# Fitting a helical minibinder to a viral histone-like protein

How do you cover a greasy patch of protein while satisfying the charges around it? That was the problem posed by our target, a viral histone-like protein from Pseudomonadota, where leucines and a phenylalanine lay among acidic, basic and polar side chains.

The target sequence: MTKQQLIAILSEKTGSSKVDVLRFMDALEQTIREELVNGGELTLASTGKFKVKDTAARNGRNPKTGETVLIPAKRKVVFTPIKALKDAVAG

The starting minibinder, 68 residues long: MEREIERIKRRAEEIARRTGSLFAELIAAHARILLRRIRRGEAERNPNFRRIIREFLETSETMLENLS

Co-folded model of the target and the binder:
Amino acid sequence: MTKQQLIAILSEKTGSSKVDVLRFMDALEQTIREELVNGGELTLASTGKFKVKDTAARNGRNPKTGETVLIPAKRKVVFTPIKALKDAVAG
Amino acid sequence: MEREIERIKRRAEEIARRTGSLFAELIAAHARILLRRIRRGEAERNPNFRRIIREFLETSETMLENLS
């Protein structure tokens, strides 16, 4: 499903114009992005939770040379669906 | 500004409870984040955040009317 297809669906469901749906979605997307970049969380009660997981920097090893290689710290976005959604998908 | 967002949040929460509408839940979730940031004073310091608030206010109530 593309963004344009979703806008059309939401326009029909809400009765709002596609322009107004787009403005709403762009503001929401920016809010979500900023919240997650700042390490926050977003919970949608009937869907699941977005959060950021931090993985610390660590040393690895190059198997060809034996040299220590720095594996840098990473931040990941993780989505955890609620059980009801997982069950509904599994059928 | 804050008072208006709070009102929209409460309406969206009620509509989500009554109907199960995911879109009402999204509006409510968005409002909760905006209120937290306003209460931390970010609206005074961040013009882009003020723009996000304005766009939320201009679009959300009409959408909730159609979901109710």

The binder met this site with its second and third helices. At each step, a script made substitutions in the best design so far, which we will call the reference. All structures, and all verdicts on whether binding rose, fell or held, were computed rather than measured.

## 1. E25Y, T62N and M63F

With E25Y, T62N and M63F, the design scored below the start. Binder E25 had hydrogen-bonded to target S46, M63 had rested against target F24, and T62 had grazed target S16. The variant could not be placed reliably, so we can only suspect the loss of E25's hydrogen bonds.

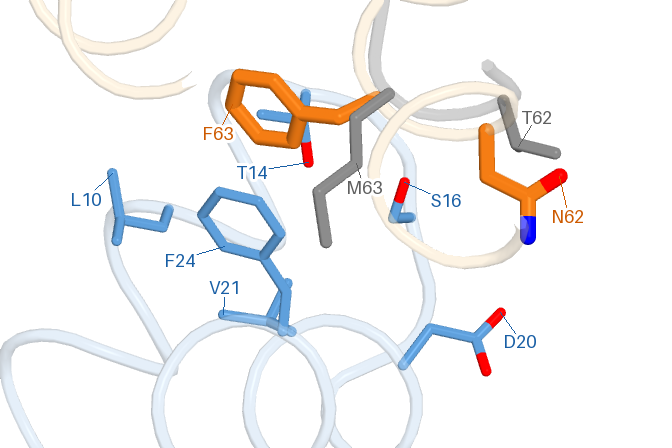
M63F and T62N are overlaid on the earlier pose near target S16 and F24, with old side chains gray, new ones orange and target residues blue. Throughout, dashed lines are the polar contacts of just the one model drawn; a bond that most other predictions lack is treated as absent in the text.

## 2. H30F and E55D

H30F and E55D were predicted to improve binding greatly, and both entered the reference. In helix 2, F30 gave up the histidine's hydrogen bond to target T31, but still met A27, L28 and T31 and now reached F24. In helix 3, D55 formed a salt bridge with target R23, which the glutamate had only brushed. A nonpolar ring plausibly suited this greasy patch, though either substitution could have driven the gain.

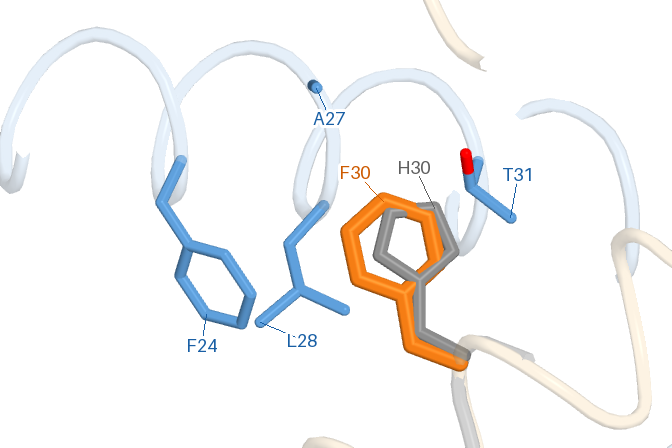
H30F is shown with target F24, A27, L28 and T31.

## 3. R54E and E58Y

The pair R54E and E58Y was inferior by the score. Replacing binder R54 removed a positive charge near target R23, which sounds helpful. But Y58 merely leaned on that arginine where E58 had formed a salt bridge, and this loss may have outweighed the relief.

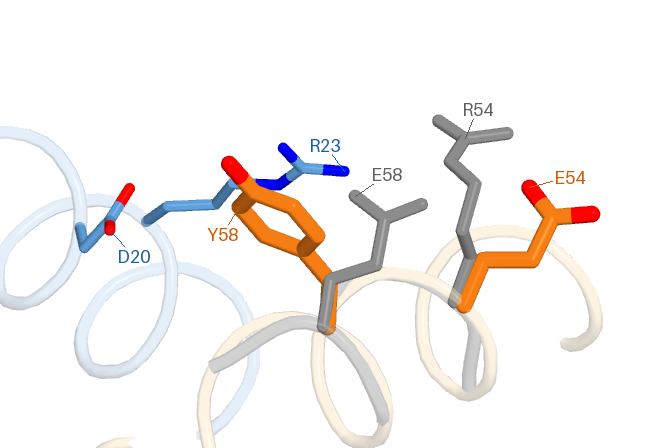
E58Y and R54E appear beside target D20 and R23.

## 4. A29I and I52V

After A29I and I52V, the modelled interface deteriorated. The larger I29 settled against target L44, while the shorter V52 kept only a glancing contact with target Q30. Lost packing at 52 or unwelcome bulk at 29 could have been responsible.

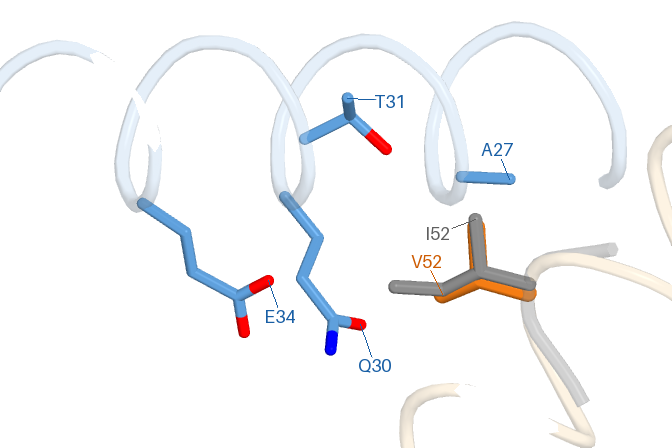
I52V is drawn with target A27, Q30, T31 and E34.

## 5. E25Q and R54V

E25Q with R54V was expected to give a weaker binder. Binder E25 had hydrogen-bonded to target S46 and the backbone of A45, whereas glutamine only skimmed A45. V54 removed the repulsion with target R23, so the likelier cost was the carboxylate, a better hydrogen-bond acceptor than a neutral amide.

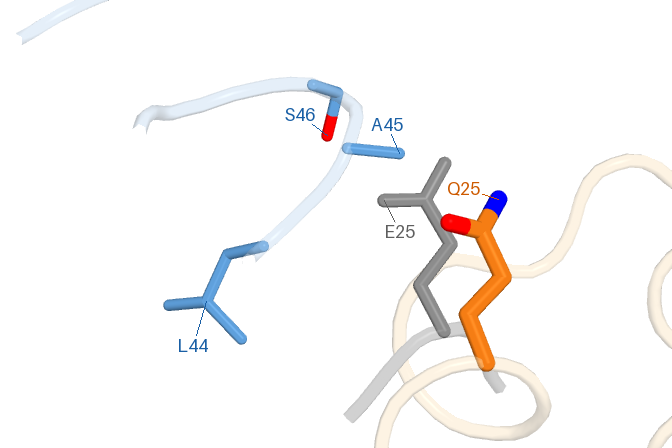
E25Q is shown near target L44, A45 and S46.

## 6. F23Y and E58R

F23Y and E58R were predicted to impair binding. Binder F23 had lain against target L10, T14 and F24; tyrosine met L10 and K13 instead. R58 paired with target D20 but brought positive charge near target R23, whose bridge to binder D55 also disappeared. Either disturbance might have mattered.

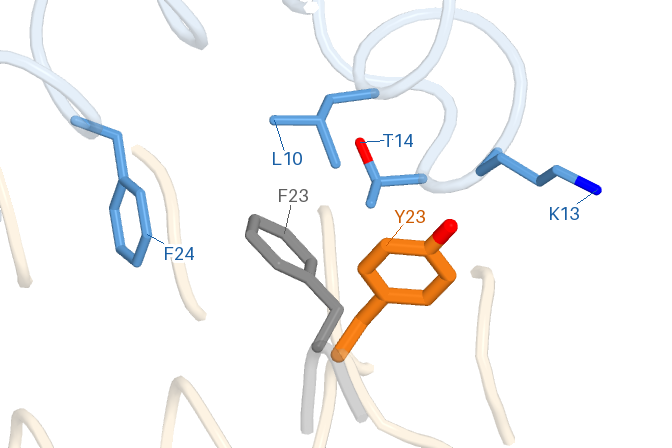
F23Y appears among target L10, K13, T14 and F24.

## 7. L26M and F56N

The variant carrying L26M and F56N scored below the reference. M26 kept target L28 but left L44, while N56 hydrogen-bonded to the backbone of target F24. Despite new contacts elsewhere, binder D55 and E58 both lost their bridges to target R23, perhaps the more important change.

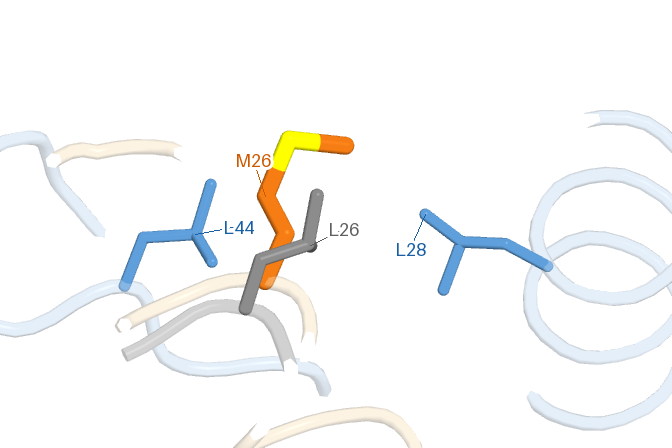
L26M is shown beside target L28 and L44.

## 8. R36I, R37P and E58N

Together, R36I, R37P and E58N were far inferior by the score. The original residues had formed salt bridges with target E35, E34 and R23, respectively, and no dependable complex emerged without them. Proline, lacking a backbone hydrogen-bond donor, may also have disrupted helix 2.

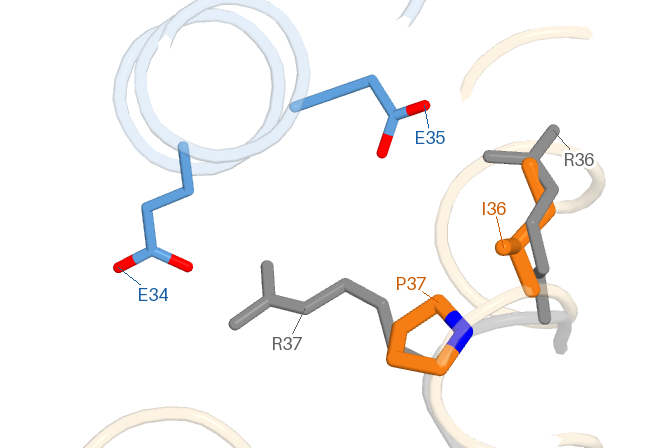
R36I and R37P are drawn with target E34 and E35.

## 9. L26F and F30L

Swapping side chains through L26F and F30L was predicted to impair binding. F26 met target L28 and L44 just as leucine had, while L30 lost touch with target A27. The composition was unchanged, suggesting that it mattered where along the helix the ring sat.

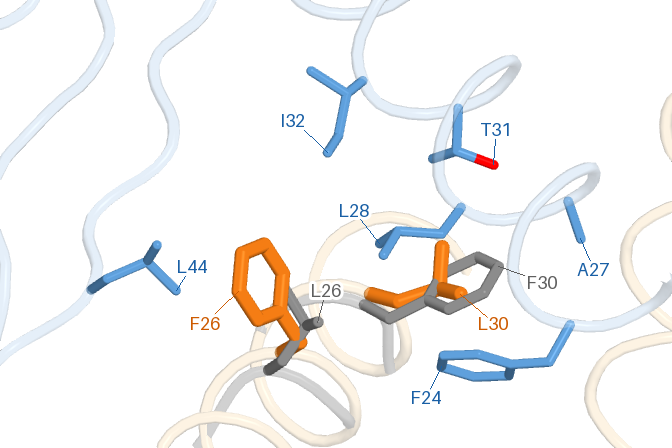
F30L and L26F appear with target F24, A27, L28, T31 and L44.

## 10. N48E and T59L

N48E and T59L scored above the reference and were carried forward. Binder N48 had lacked a steady partner; E48 hydrogen-bonded to target Q30, although near the like-charged E34. L59 kept the threonine's target neighbours, D20, R23 and F24, and binder F56 closed against F24 too. Leucine may have covered that ring better, but its contribution was not isolated.

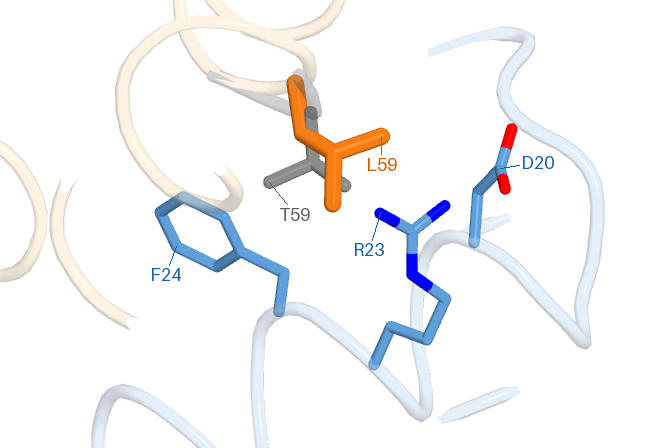
T59L is shown with target D20, R23 and F24.

## 11. F23W and D55Y

With F23W and D55Y, the modelled interface deteriorated sharply. W23 retained target L10 but lost T14 and F24, and Y55 traded the salt bridge to target R23 for packing against R23 and A27. The larger rings apparently replaced neither the fit nor the charge.

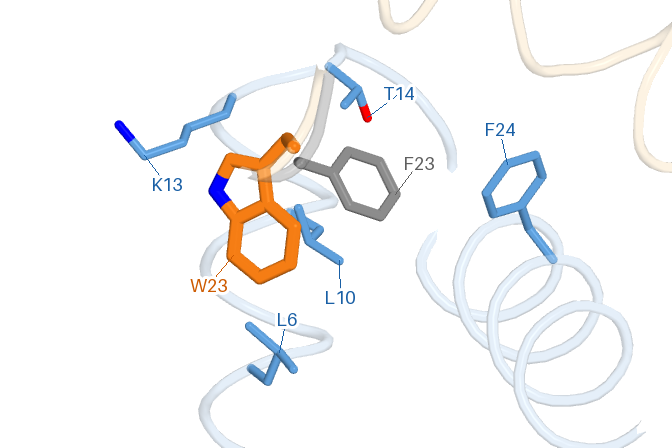
F23W is drawn near target L10, K13, T14 and F24.

## 12. L26F and L59F

L26F plus L59F was expected to make a much weaker binder. Yet F26 added target I32 to its neighbours, and F59 still met target D20, R23 and F24. The contacts did not explain this result; crowding by the rings is one possibility.

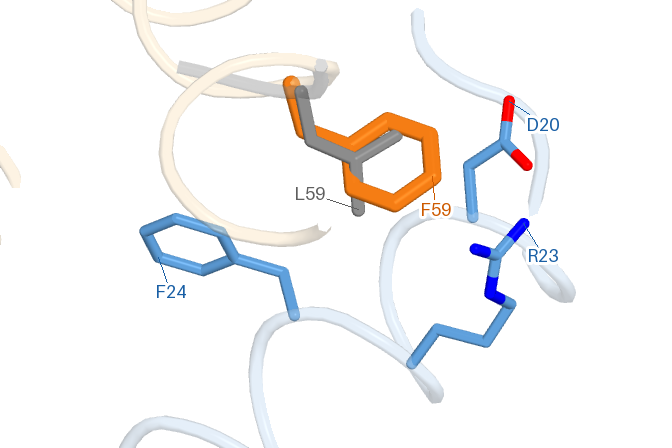
L59F appears beside target D20, R23 and F24.

## 13. F23D and T62E

F23D and T62E scored far below the reference, with no trustworthy binding arrangement. Binder T62 had hardly engaged the target, whereas F23 had covered target L10, T14 and F24. Offering that largely nonpolar surface a carboxylate, which is costly to strip of water, was probably the greater problem.

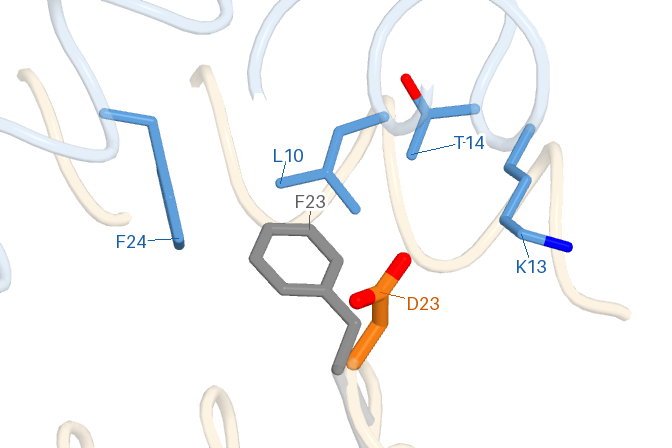
F23D is overlaid on the earlier pose, with target L10, K13, T14 and F24.

## 14. F30K and R32Y

F30K and R32Y were predicted to impair binding severely, and the binder's placement became uncertain. R32 had hydrogen-bonded to the backbone of target T43, while F30 had nestled among target F24, A27, L28 and T31. A charged lysine was presumably a poor match for that patch.

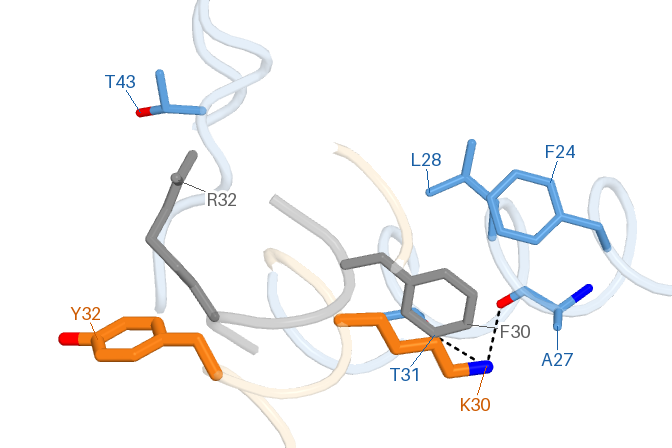
F30K and R32Y are shown with target F24, A27, L28, T31 and T43.

## 15. A29I, L59R and N66E

The combination A29I, L59R and N66E was far inferior by the score and yielded no convincing complex. Binder L59 had touched target F24 and R23, so arginine may have added repulsion while removing nonpolar cover. N66's hydrogen bond to the backbone of target T14 was also at stake, as was the fit at 29.

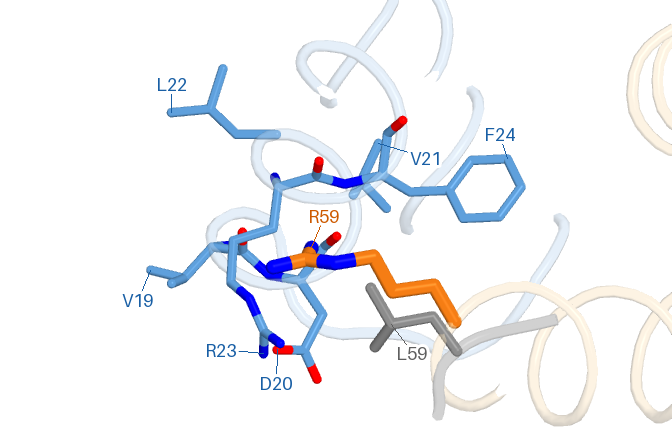
L59R is overlaid on the earlier pose near target D20, R23 and F24.

## 16. I5V, L26V and T62P

I5V, L26V and T62P were superior by the score, and all joined the reference. V5, in helix 1, had no steady target contact, V26 kept target L28 but released L44, and P62 only grazed target T14. Elsewhere, binder R36 gained a hydrogen bond to the backbone of target E41, and M63 reached target S16. The substituted residues' own contacts offered little explanation; perhaps the helices settled differently.

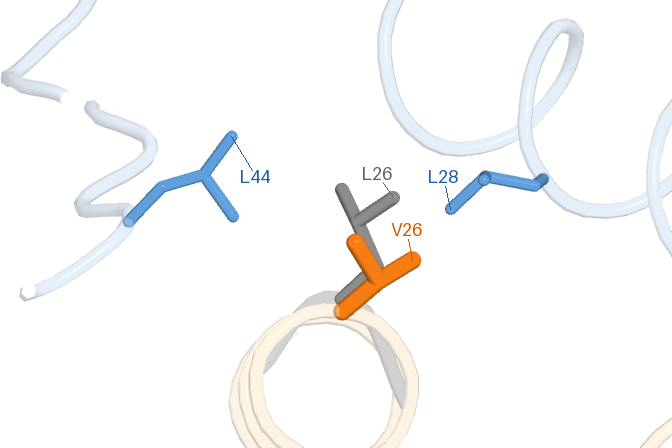
L26V is drawn beside target L28 and L44.

## 17. R45D and L59I

R45D and L59I scored far below the reference. Binder position 45, in a loop, had no stable partner before or after, and I59 kept the leucine's target neighbours. However, binder V26 lost target L28, and R36 lost its bond to target E41. Isoleucine's branching near the backbone may have shifted the fit, though the loop's charge reversal could also have contributed.

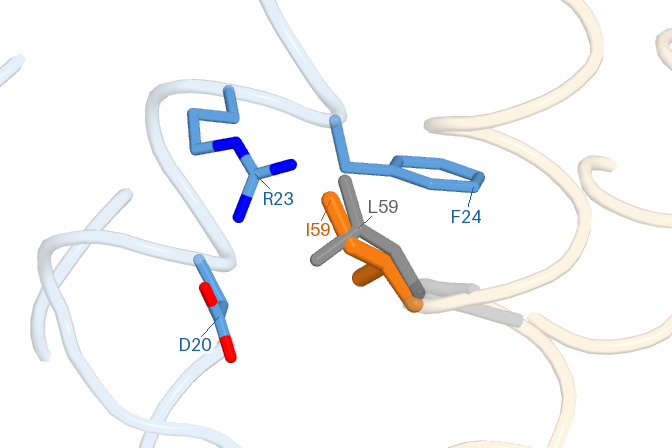
L59I is shown with target D20, R23 and F24.

## 18. F23R, R37N and R51H

F23R, R37N and R51H were expected to give a far weaker binder, and no reliable docking was found. Binder R51 had lacked a steady contact, so suspicion falls on losing the F23 ring against target L10, T14 and F24, and the R37 bridge to target E34.

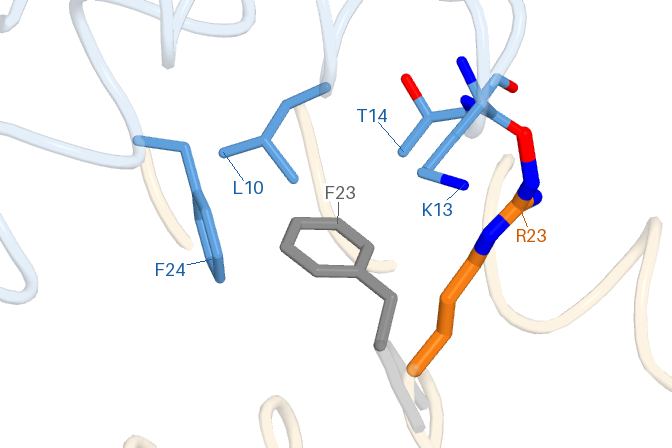
F23R appears with target L10, K13, T14 and F24.

## What this target wants

The best design came from step 16. It carried I5V, L26V, H30F, N48E, E55D, T59L and T62P, and scored far above the start, with a confidently predicted interface.

Its sequence: MEREVERIKRRAEEIARRTGSLFAEVIAAFARILLRRIRRGEAERNPEFRRIIRDFLELSEPMLENLS

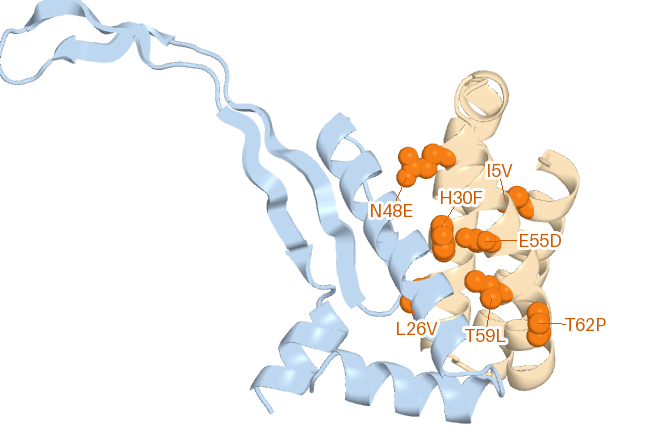
The final complex shows the target in pale blue and the binder in pale orange, with side chains changed from the start as orange spheres.

Because substitutions always came in groups, our lessons about single positions are inferences. The predictions favored a nonpolar centre around target F24, built from phenylalanines at binder positions 23 and 30 and leucine at 59, supported by I27, F56 and M63. A modest aliphatic side chain at 26 suited target L28.

Around that centre, they favored complementary polar groups: binder D55 and E58 for target R23, binder R36 and R37 for target E35 and E34, and glutamates at binder positions 25 and 48 for target S46 and Q30.

They disfavored designs that removed those salt bridges, put charge at binder positions 23, 30 or 59, enlarged the ring at 23, or introduced rings at 26 or 59. In these models, the target wanted closely fitted nonpolar side chains in the middle and matching charges at the rim.